# Reading an antibody interface, one mutant at a time

The starting design is an antibody Fv that sits against the helices and neighbouring loops of an HTH HARE-type domain-containing protein from Actinomycetes. All structures and effects on binding here are computed, and none has been tested experimentally.

Target: MPMPPPKASTEGPRDRQVFHEMGQIVRALEARGPQPVDELRSLVGADFWEGDRFESALAFAIADGLVHRGPGGVISPSG

Starting design: VH: EVQLVESGGGLVQPGRSLRLSCAASGFDFDESKMNWVRQAPGKGLEWVSGIYSFGGITSYADSVQGRFTISRDNGKNSLYLQMNSLRAEDTALYFCAKTIMRLERRGALDVWGQGTMVTVSS VL: QSELTQPRSVSGSPGQSVTISCTGSSSILGAGSLVHWYQQHPGKAPKLLISGNSYRESGVPDRFSGSKSGNTASLTISGLQAEDEADYYCQSYVASSRKYVFGTGTDVTVL

Folding the sequences together gives this model.
Amino acid sequence: MPMPPPKASTEGPRDRQVFHEMGQIVRALEARGPQPVDELRSLVGADFWEGDRFESALAFAIADGLVHRGPGGVISPSG
Amino acid sequence: EVQLVESGGGLVQPGRSLRLSCAASGFDFDESKMNWVRQAPGKGLEWVSGIYSFGGITSYADSVQGRFTISRDNGKNSLYLQMNSLRAEDTALYFCAKTIMRLERRGALDVWGQGTMVTVSS
Amino acid sequence: QSELTQPRSVSGSPGQSVTISCTGSSSILGAGSLVHWYQQHPGKAPKLLISGNSYRESGVPDRFSGSKSGNTASLTISGLQAEDEADYYCQSYVASSRKYVFGTGTDVTVL
């Protein structure tokens, strides 16, 4: 049985996929401006993403300072 | 094998420029957040600049803002640092390093190169 | 200014425990922030030991532990061994400025 490839860190493929999903969120906000979370979800097509992937990618983007959640749940690019 | 290898260091006069390169292998470079970190001789670590693989999103330490430009070529698995208007205080060993992409451990630098030495001296 | 402060040096005999503090402002180490710890032997690149305040990276001995309370993070090395003699750095990421901040560094000596 082949061994899995060595990882650069403790990251797995699902962890690296969240990085791609963060990019989709950031680009959608750059293109459309601030959005309520539900509209942002629709804009990135997250209904076709498994489970909580959108919520995880959004949390990561907020934690990195790329976007922020404002009043009313509106997500905005961070300047 | 996961590897980051820096190159392009050397001896330069103040006011001149250098371009550093970092060649990456053994991981998905185009899905990475990359950084330059420097260490002056006998001193501590100082983060210099960072770049996402998407959106052209970059960040810089105040000490280098406006003088240094970070960039990447995902097709060549390479990270770059263009250093202009070099000063004596820029003398350091320059590492490239990768940010871990786990929310619970976000912001850690899990893979490091061995560094390339930049000496700015008249 | 944007700085994480560590003691310049700590020392201990083999088998003893040492603790390295890392202190910063609430803008760096406030609630929700994460602290990471690196070991650096002379002439070597830094190696990530502890991430996310307390997560021990793969291959790191269980004598290394991390914690964070208030604006202070701590790295503890229990059962100090000769190979633990190195420099140690804390580090955090500041989301509001998108900047990484390293601590001032601590030289650990094994007596």

Numbering runs sequentially along each chain rather than following an antibody scheme. Heavy-chain CDR-H2 covers target F19, M22, G23 and L66, while CDR-H3 reaches from target S9 and E11 to A59, F60 and A63. CDR-H1 meets target R16, and light-chain CDR-L3 lies along target D64 to L66. Each mutant is built from and compared with the reference, the best design so far.

## Heavy-chain G55→D

G55, in CDR-H2, only grazes target R27. Should the G55→D mutant bind worse than the reference?

Result: No, it is predicted to bind about the same, and is not kept. The aspartate lies near target E30, a like charge, but this peripheral position apparently tolerates the mismatch.

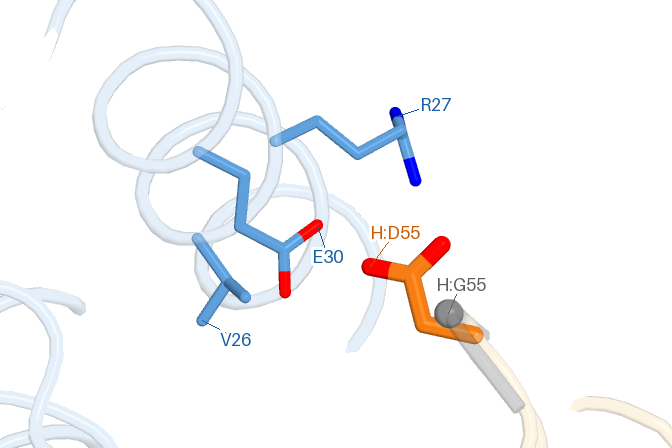
Heavy-chain G55→D beside target V26, R27 and E30, with the old side chain gray, the new one orange and target residues blue. Only one of the repeated predictions is pictured each time, with dashes for its possible hydrogen bonds; the text goes by what most predictions agree on, which may be fewer bonds.

## Heavy-chain T99→S and L103→W

In CDR-H3, T99 brushes target E11, and L103 rests on target A59 and F60. Does this pair of mutations tend to improve or spoil binding?

Result: It improves predicted binding, and the mutant becomes the reference. S99 remains marginal, while W103 keeps the leucine's partners and adds target A63. The broad ring plausibly covers more of this nonpolar patch, although the pairing leaves each mutation's share unknown.

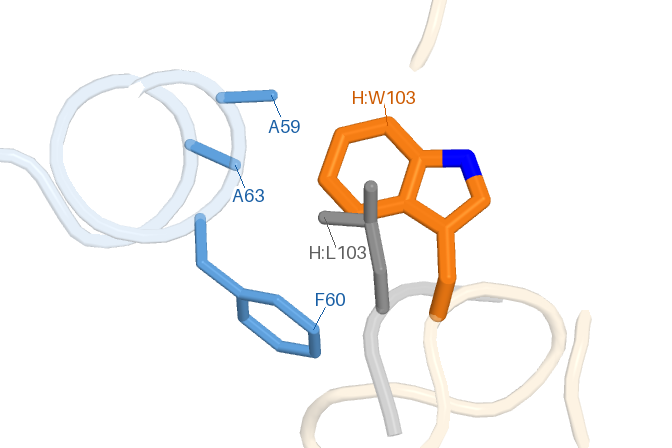
Heavy-chain L103→W with target A59, F60 and A63.

## Heavy-chain F54→S and I100→L

F54, in CDR-H2, nestles against target F19, M22, G23 and L66; I100, in CDR-H3, hardly reaches target E11. Are these mutations deleterious to binding?

Result: Yes, they are predicted to be severely deleterious, so the reference stands. The mutant cannot be placed reliably on the target. Removing an aromatic ring from a hydrophobic patch is the likelier cause, but I100→L may contribute.

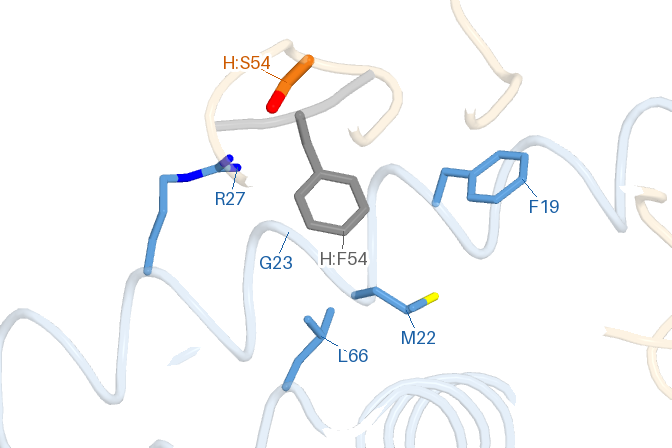
Heavy-chain F54→S, overlaid on the reference pose, with target F19, M22, G23 and L66.

## Heavy-chain M101→V and light-chain A95→S

Heavy-chain M101, in CDR-H3, contacts target E11, F19 and F60, and its backbone hydrogen-bonds to E11. Light-chain A95, in CDR-L3, skims target I62 to G65. Do the mutations compromise recognition?

Result: Yes, predicted recognition is badly compromised, and both are dropped. No dependable binding arrangement emerges. Short, branched valine may lack methionine's reach or disturb the backbone bond, though the light-chain mutation cannot be cleared.

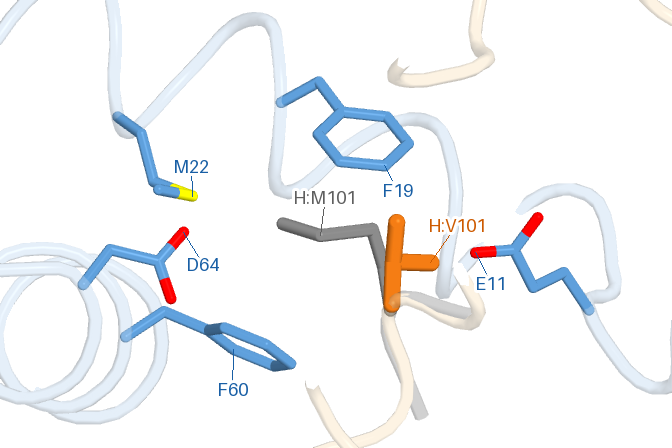
Heavy-chain M101→V, overlaid on the reference pose, with target E11, F19 and F60.

## Heavy-chain S32→L and S53→V

S32, in CDR-H1, and S53, in CDR-H2, each touch target F19 only lightly. Is binding increased, decreased or unchanged by these mutations?

Result: Essentially unchanged in the prediction, so the reference stays. V53 meets target F19 and H20, and L32 grazes target R16. Other heavy-chain residues gain contacts, but heavy-chain D28 loses its salt bridge to target R16, so gains and losses may cancel.

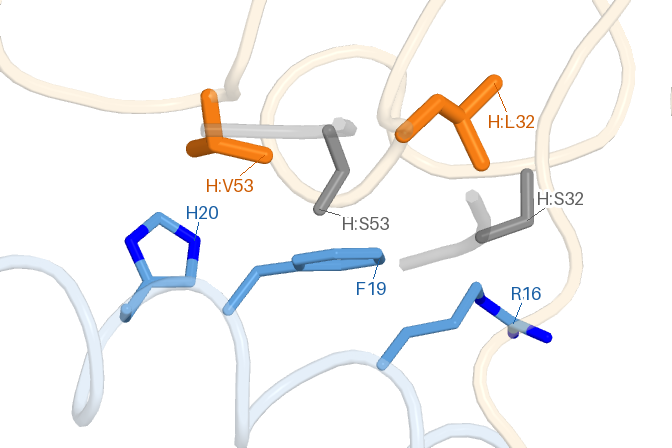
Heavy-chain S32→L and S53→V with target R16, F19 and H20.

## Heavy-chain K33→R and D110→N

In the current reference, CDR-H1 K33 just reaches target F19 and D64, and CDR-H3 D110 has no consistent partner. Should this mutant bind worse?

Result: Yes, it is expected to bind far worse, and is discarded. R33 lies against target F19 and forms a salt bridge with D64, while N110 brushes target E11. Light-chain R98 trades its hydrogen bond to target G65 and its contact with L66 for packing against G65. These shifts do not readily explain so large a loss.

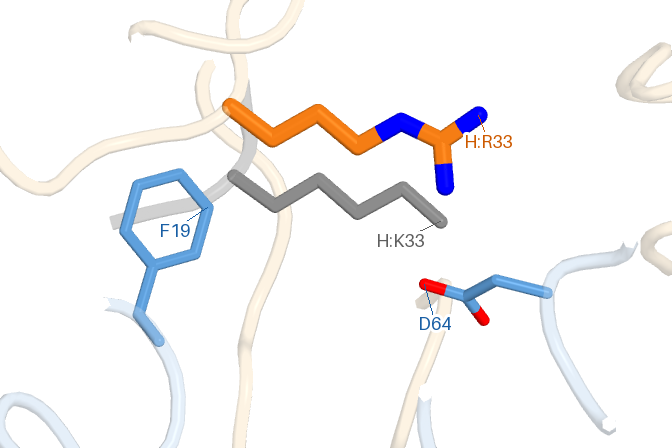
Heavy-chain K33→R with target F19 and D64.

## Heavy-chain D28→T and Y52→E

D28, in CDR-H1, forms a salt bridge with target R16. Y52, in CDR-H2, hydrogen-bonds to target D64 and presses against D64 and L66. Do these substitutions tend to improve or spoil binding?

Result: They spoil predicted binding severely and are not kept. The mutant's placement is too uncertain to read contacts. Glutamate probably brings a negative charge toward target D64 while removing the ring, and threonine cannot maintain the salt bridge.

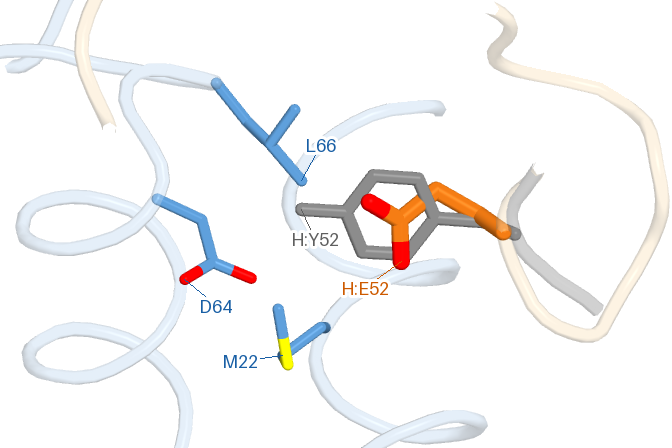
Heavy-chain Y52→E, overlaid on the reference pose, with target M22, D64 and L66.

## Heavy-chain R102→S and R106→G

In CDR-H3, R102 makes a salt bridge with target D15, and R106 lies across target F60 and A63. Is replacing both deleterious?

Result: Yes, modelled binding falls sharply, and the reference holds. S102 scarcely touches target D15, G106 makes no lasting contact, and heavy-chain D28 and E31 lose their salt bridges to target R16. Lost packing, lost charge pairing or a loop loosened by glycine could each contribute.

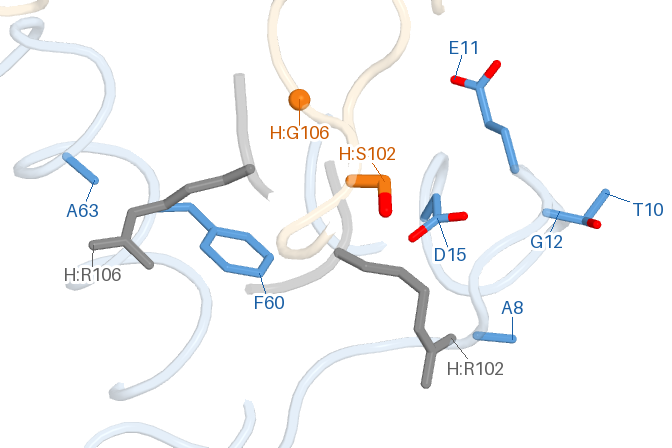
Heavy-chain R102→S and R106→G with target D15, F60 and A63.

## Heavy-chain R102→N and R105→N

R102 pairs with target D15, while its CDR-H3 neighbour R105 grazes target T10. Do two asparagines compromise recognition?

Result: No, predicted recognition is about the same, and the reference is retained. N102 contacts target E11 and D15, N105 contacts target S9, and light-chain R98 gains a hydrogen bond to the backbone of target S78. The salt bridge to D15 therefore seems replaceable.

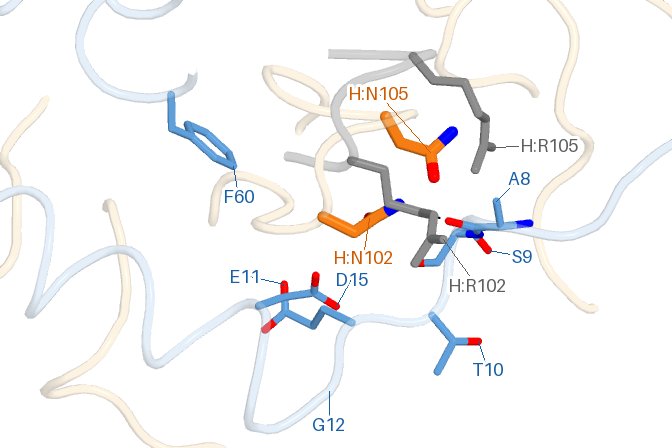
Heavy-chain R102→N and R105→N with target S9, T10, E11 and D15.

## Heavy-chain Y52→F and light-chain R98→Q

Heavy-chain Y52 hydrogen-bonds to target D64, and light-chain R98, in CDR-L3, to the backbone of target G65. Both touch target L66. Is the mutant's binding increased, decreased or unchanged?

Result: Greatly decreased in the prediction, so neither mutation stays. F52 packs against target F19, D64 and L66 but lacks the hydrogen-bonding hydroxyl. Q98 keeps the bond to target G65 but leaves L66. Either loss could matter.

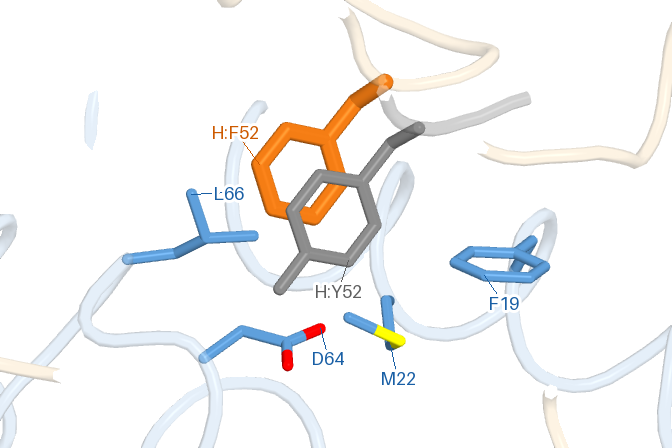
Heavy-chain Y52→F with target F19, M22, D64 and L66.

## Heavy-chain E31→L and light-chain R98→Y

Heavy-chain E31, in CDR-H1, forms a salt bridge with target R16; light-chain R98 engages target G65 and L66. Should this mutant bind worse than the reference?

Result: Yes, far worse by prediction, and it is set aside. L31 touches target R16 without pairing charges, and Y98 holds target G65 but loses L66. Both mutants replacing light-chain R98 fare poorly, suggesting that arginine matters, although neither isolates it.

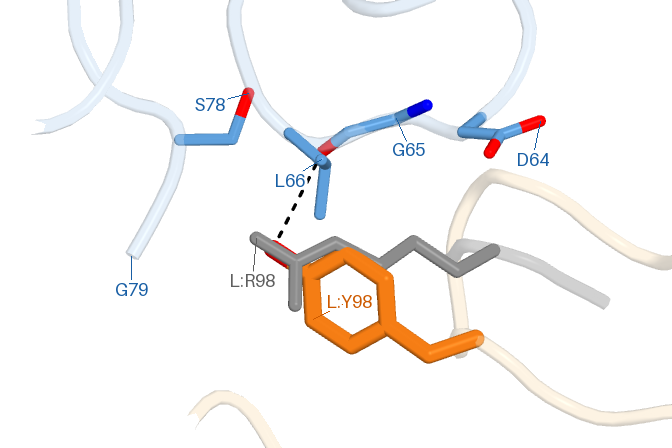
Light-chain R98→Y with target G65, L66 and S78.

## Heavy-chain W103→E

W103, in CDR-H3, covers target A59, F60 and A63. Does glutamate here tend to improve or spoil binding?

Result: It tends to spoil modelled binding, so tryptophan stays. E103 reaches only target F60, and heavy-chain D28 and E31 lose their salt bridges to target R16. Considering leucine, tryptophan and glutamate together, this patch appears to prefer a large nonpolar partner.

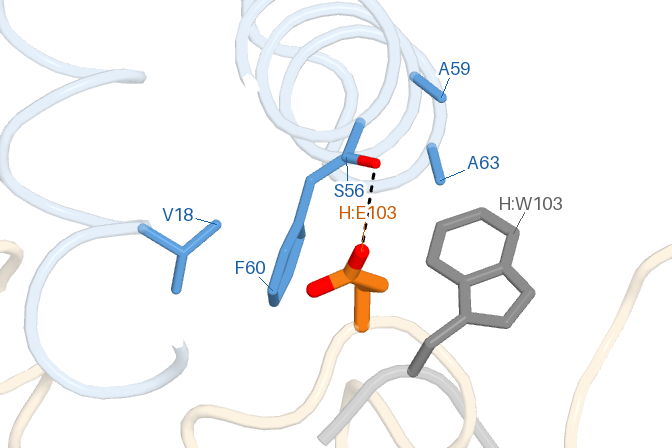
Heavy-chain W103→E with target A59, F60 and A63.

## Heavy-chain S53→R and I100→V

CDR-H2 S53 makes glancing contact with target F19, as CDR-H3 I100 does with target E11. Is this pair of mutations deleterious?

Result: Yes, strongly so in the prediction, and both are dropped. No trustworthy pose is found, leaving the cause uncertain. Position 53 accepted valine earlier, but arginine may be too bulky or be repelled by target R16. Alternatively, I100 may help shape its loop.

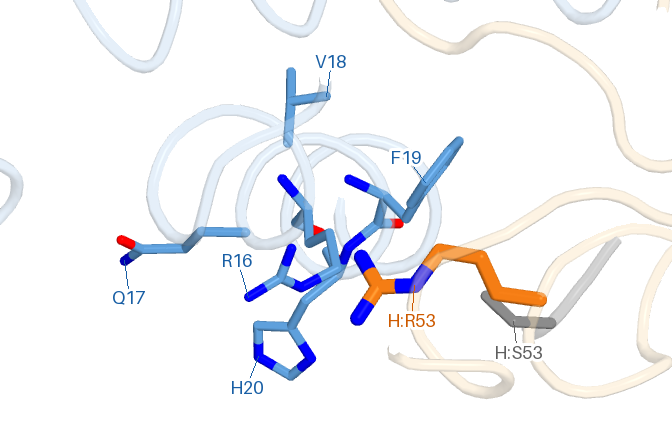
Heavy-chain S53→R, overlaid on the reference pose, with target R16, F19 and H20.

## Heavy-chain G55→A and R102→S

G55, in CDR-H2, has no persistent contact in the reference, while R102, in CDR-H3, forms its salt bridge with target D15. Do these mutations compromise recognition?

Result: No, predicted recognition improves, making this the new reference. A55 skims target V26, R27 and E30, S102 skims target E11, D15 and F60, and heavy-chain D28 loses its salt bridge. These contacts do not explain the gain. Because R102→S is tolerated here, heavy-chain R106→G becomes the likelier cause of their earlier joint loss.

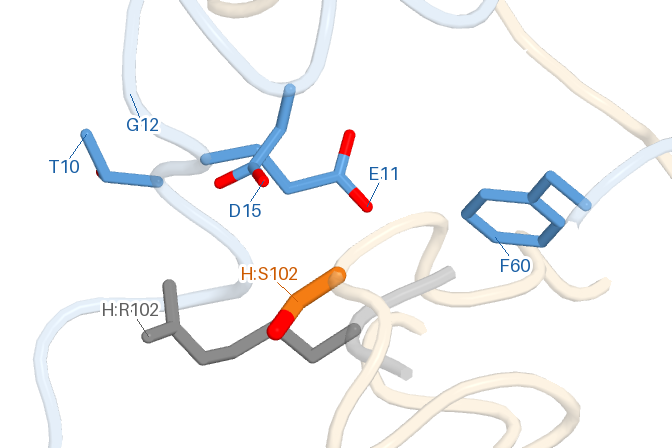
Heavy-chain R102→S with target E11, D15 and F60.

## Heavy-chain E31→Y

E31, in CDR-H1, now rests against target R16 without a salt bridge. Is binding increased, decreased or unchanged with tyrosine?

Result: Increased, as computed, and the mutation is kept. Y31 retains target R16 and adds F19 and H20, while heavy-chain V2 loses contact with target A8. The ring probably helps by covering more of the helix face than glutamate does.

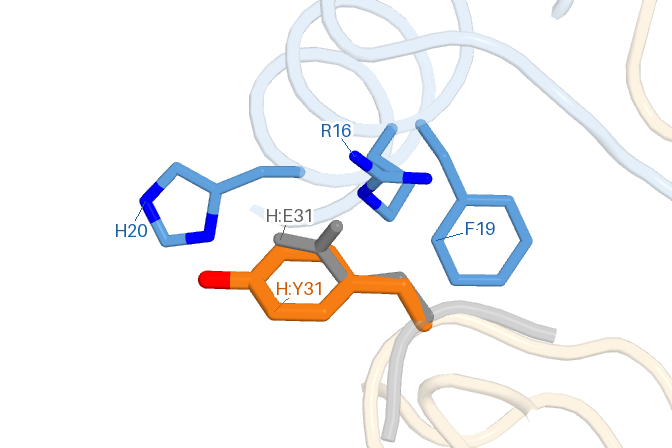
Heavy-chain E31→Y with target R16, F19 and H20.

## What this target asks of a binder

The best design carries heavy-chain E31→Y, G55→A, T99→S, R102→S and L103→W. It is predicted to bind far better than the starting design, with a confidently modelled interface.

Final design: VH: EVQLVESGGGLVQPGRSLRLSCAASGFDFDYSKMNWVRQAPGKGLEWVSGIYSFAGITSYADSVQGRFTISRDNGKNSLYLQMNSLRAEDTALYFCAKSIMSWERRGALDVWGQGTMVTVSS VL: QSELTQPRSVSGSPGQSVTISCTGSSSILGAGSLVHWYQQHPGKAPKLLISGNSYRESGVPDRFSGSKSGNTASLTISGLQAEDEADYYCQSYVASSRKYVFGTGTDVTVL

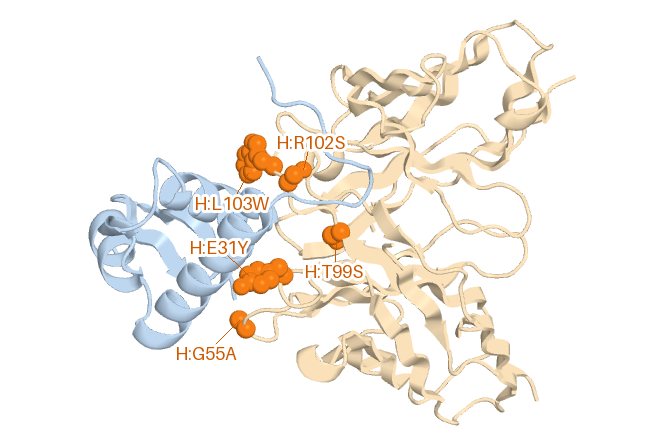
The final complex, with the target pale blue, the binder pale orange and side chains that differ from the start as orange spheres.

The predictions favor aromatic coverage of the target's helices: heavy-chain Y31 and F54 around target F19, and heavy-chain W103 over target A59, F60 and A63. They also favor keeping the long side chains of heavy-chain M101 and R106, heavy-chain Y52 with its hydrogen bond to target D64, and light-chain R98 beside target G65. Among these, only positions 31 and 103 are supported by single mutations. Heavy-chain K98, paired with target E11, and light-chain Y93, bonded to the backbone of target D64, also hold the interface but are never varied.

The predictions disfavor glutamate at heavy-chain 103 and, less certainly, acid at heavy-chain 52, arginine at 53, and smaller side chains at 54, 101 or 106. Salt bridges alone are a poor guide: the best design does without those to target D15 and R16.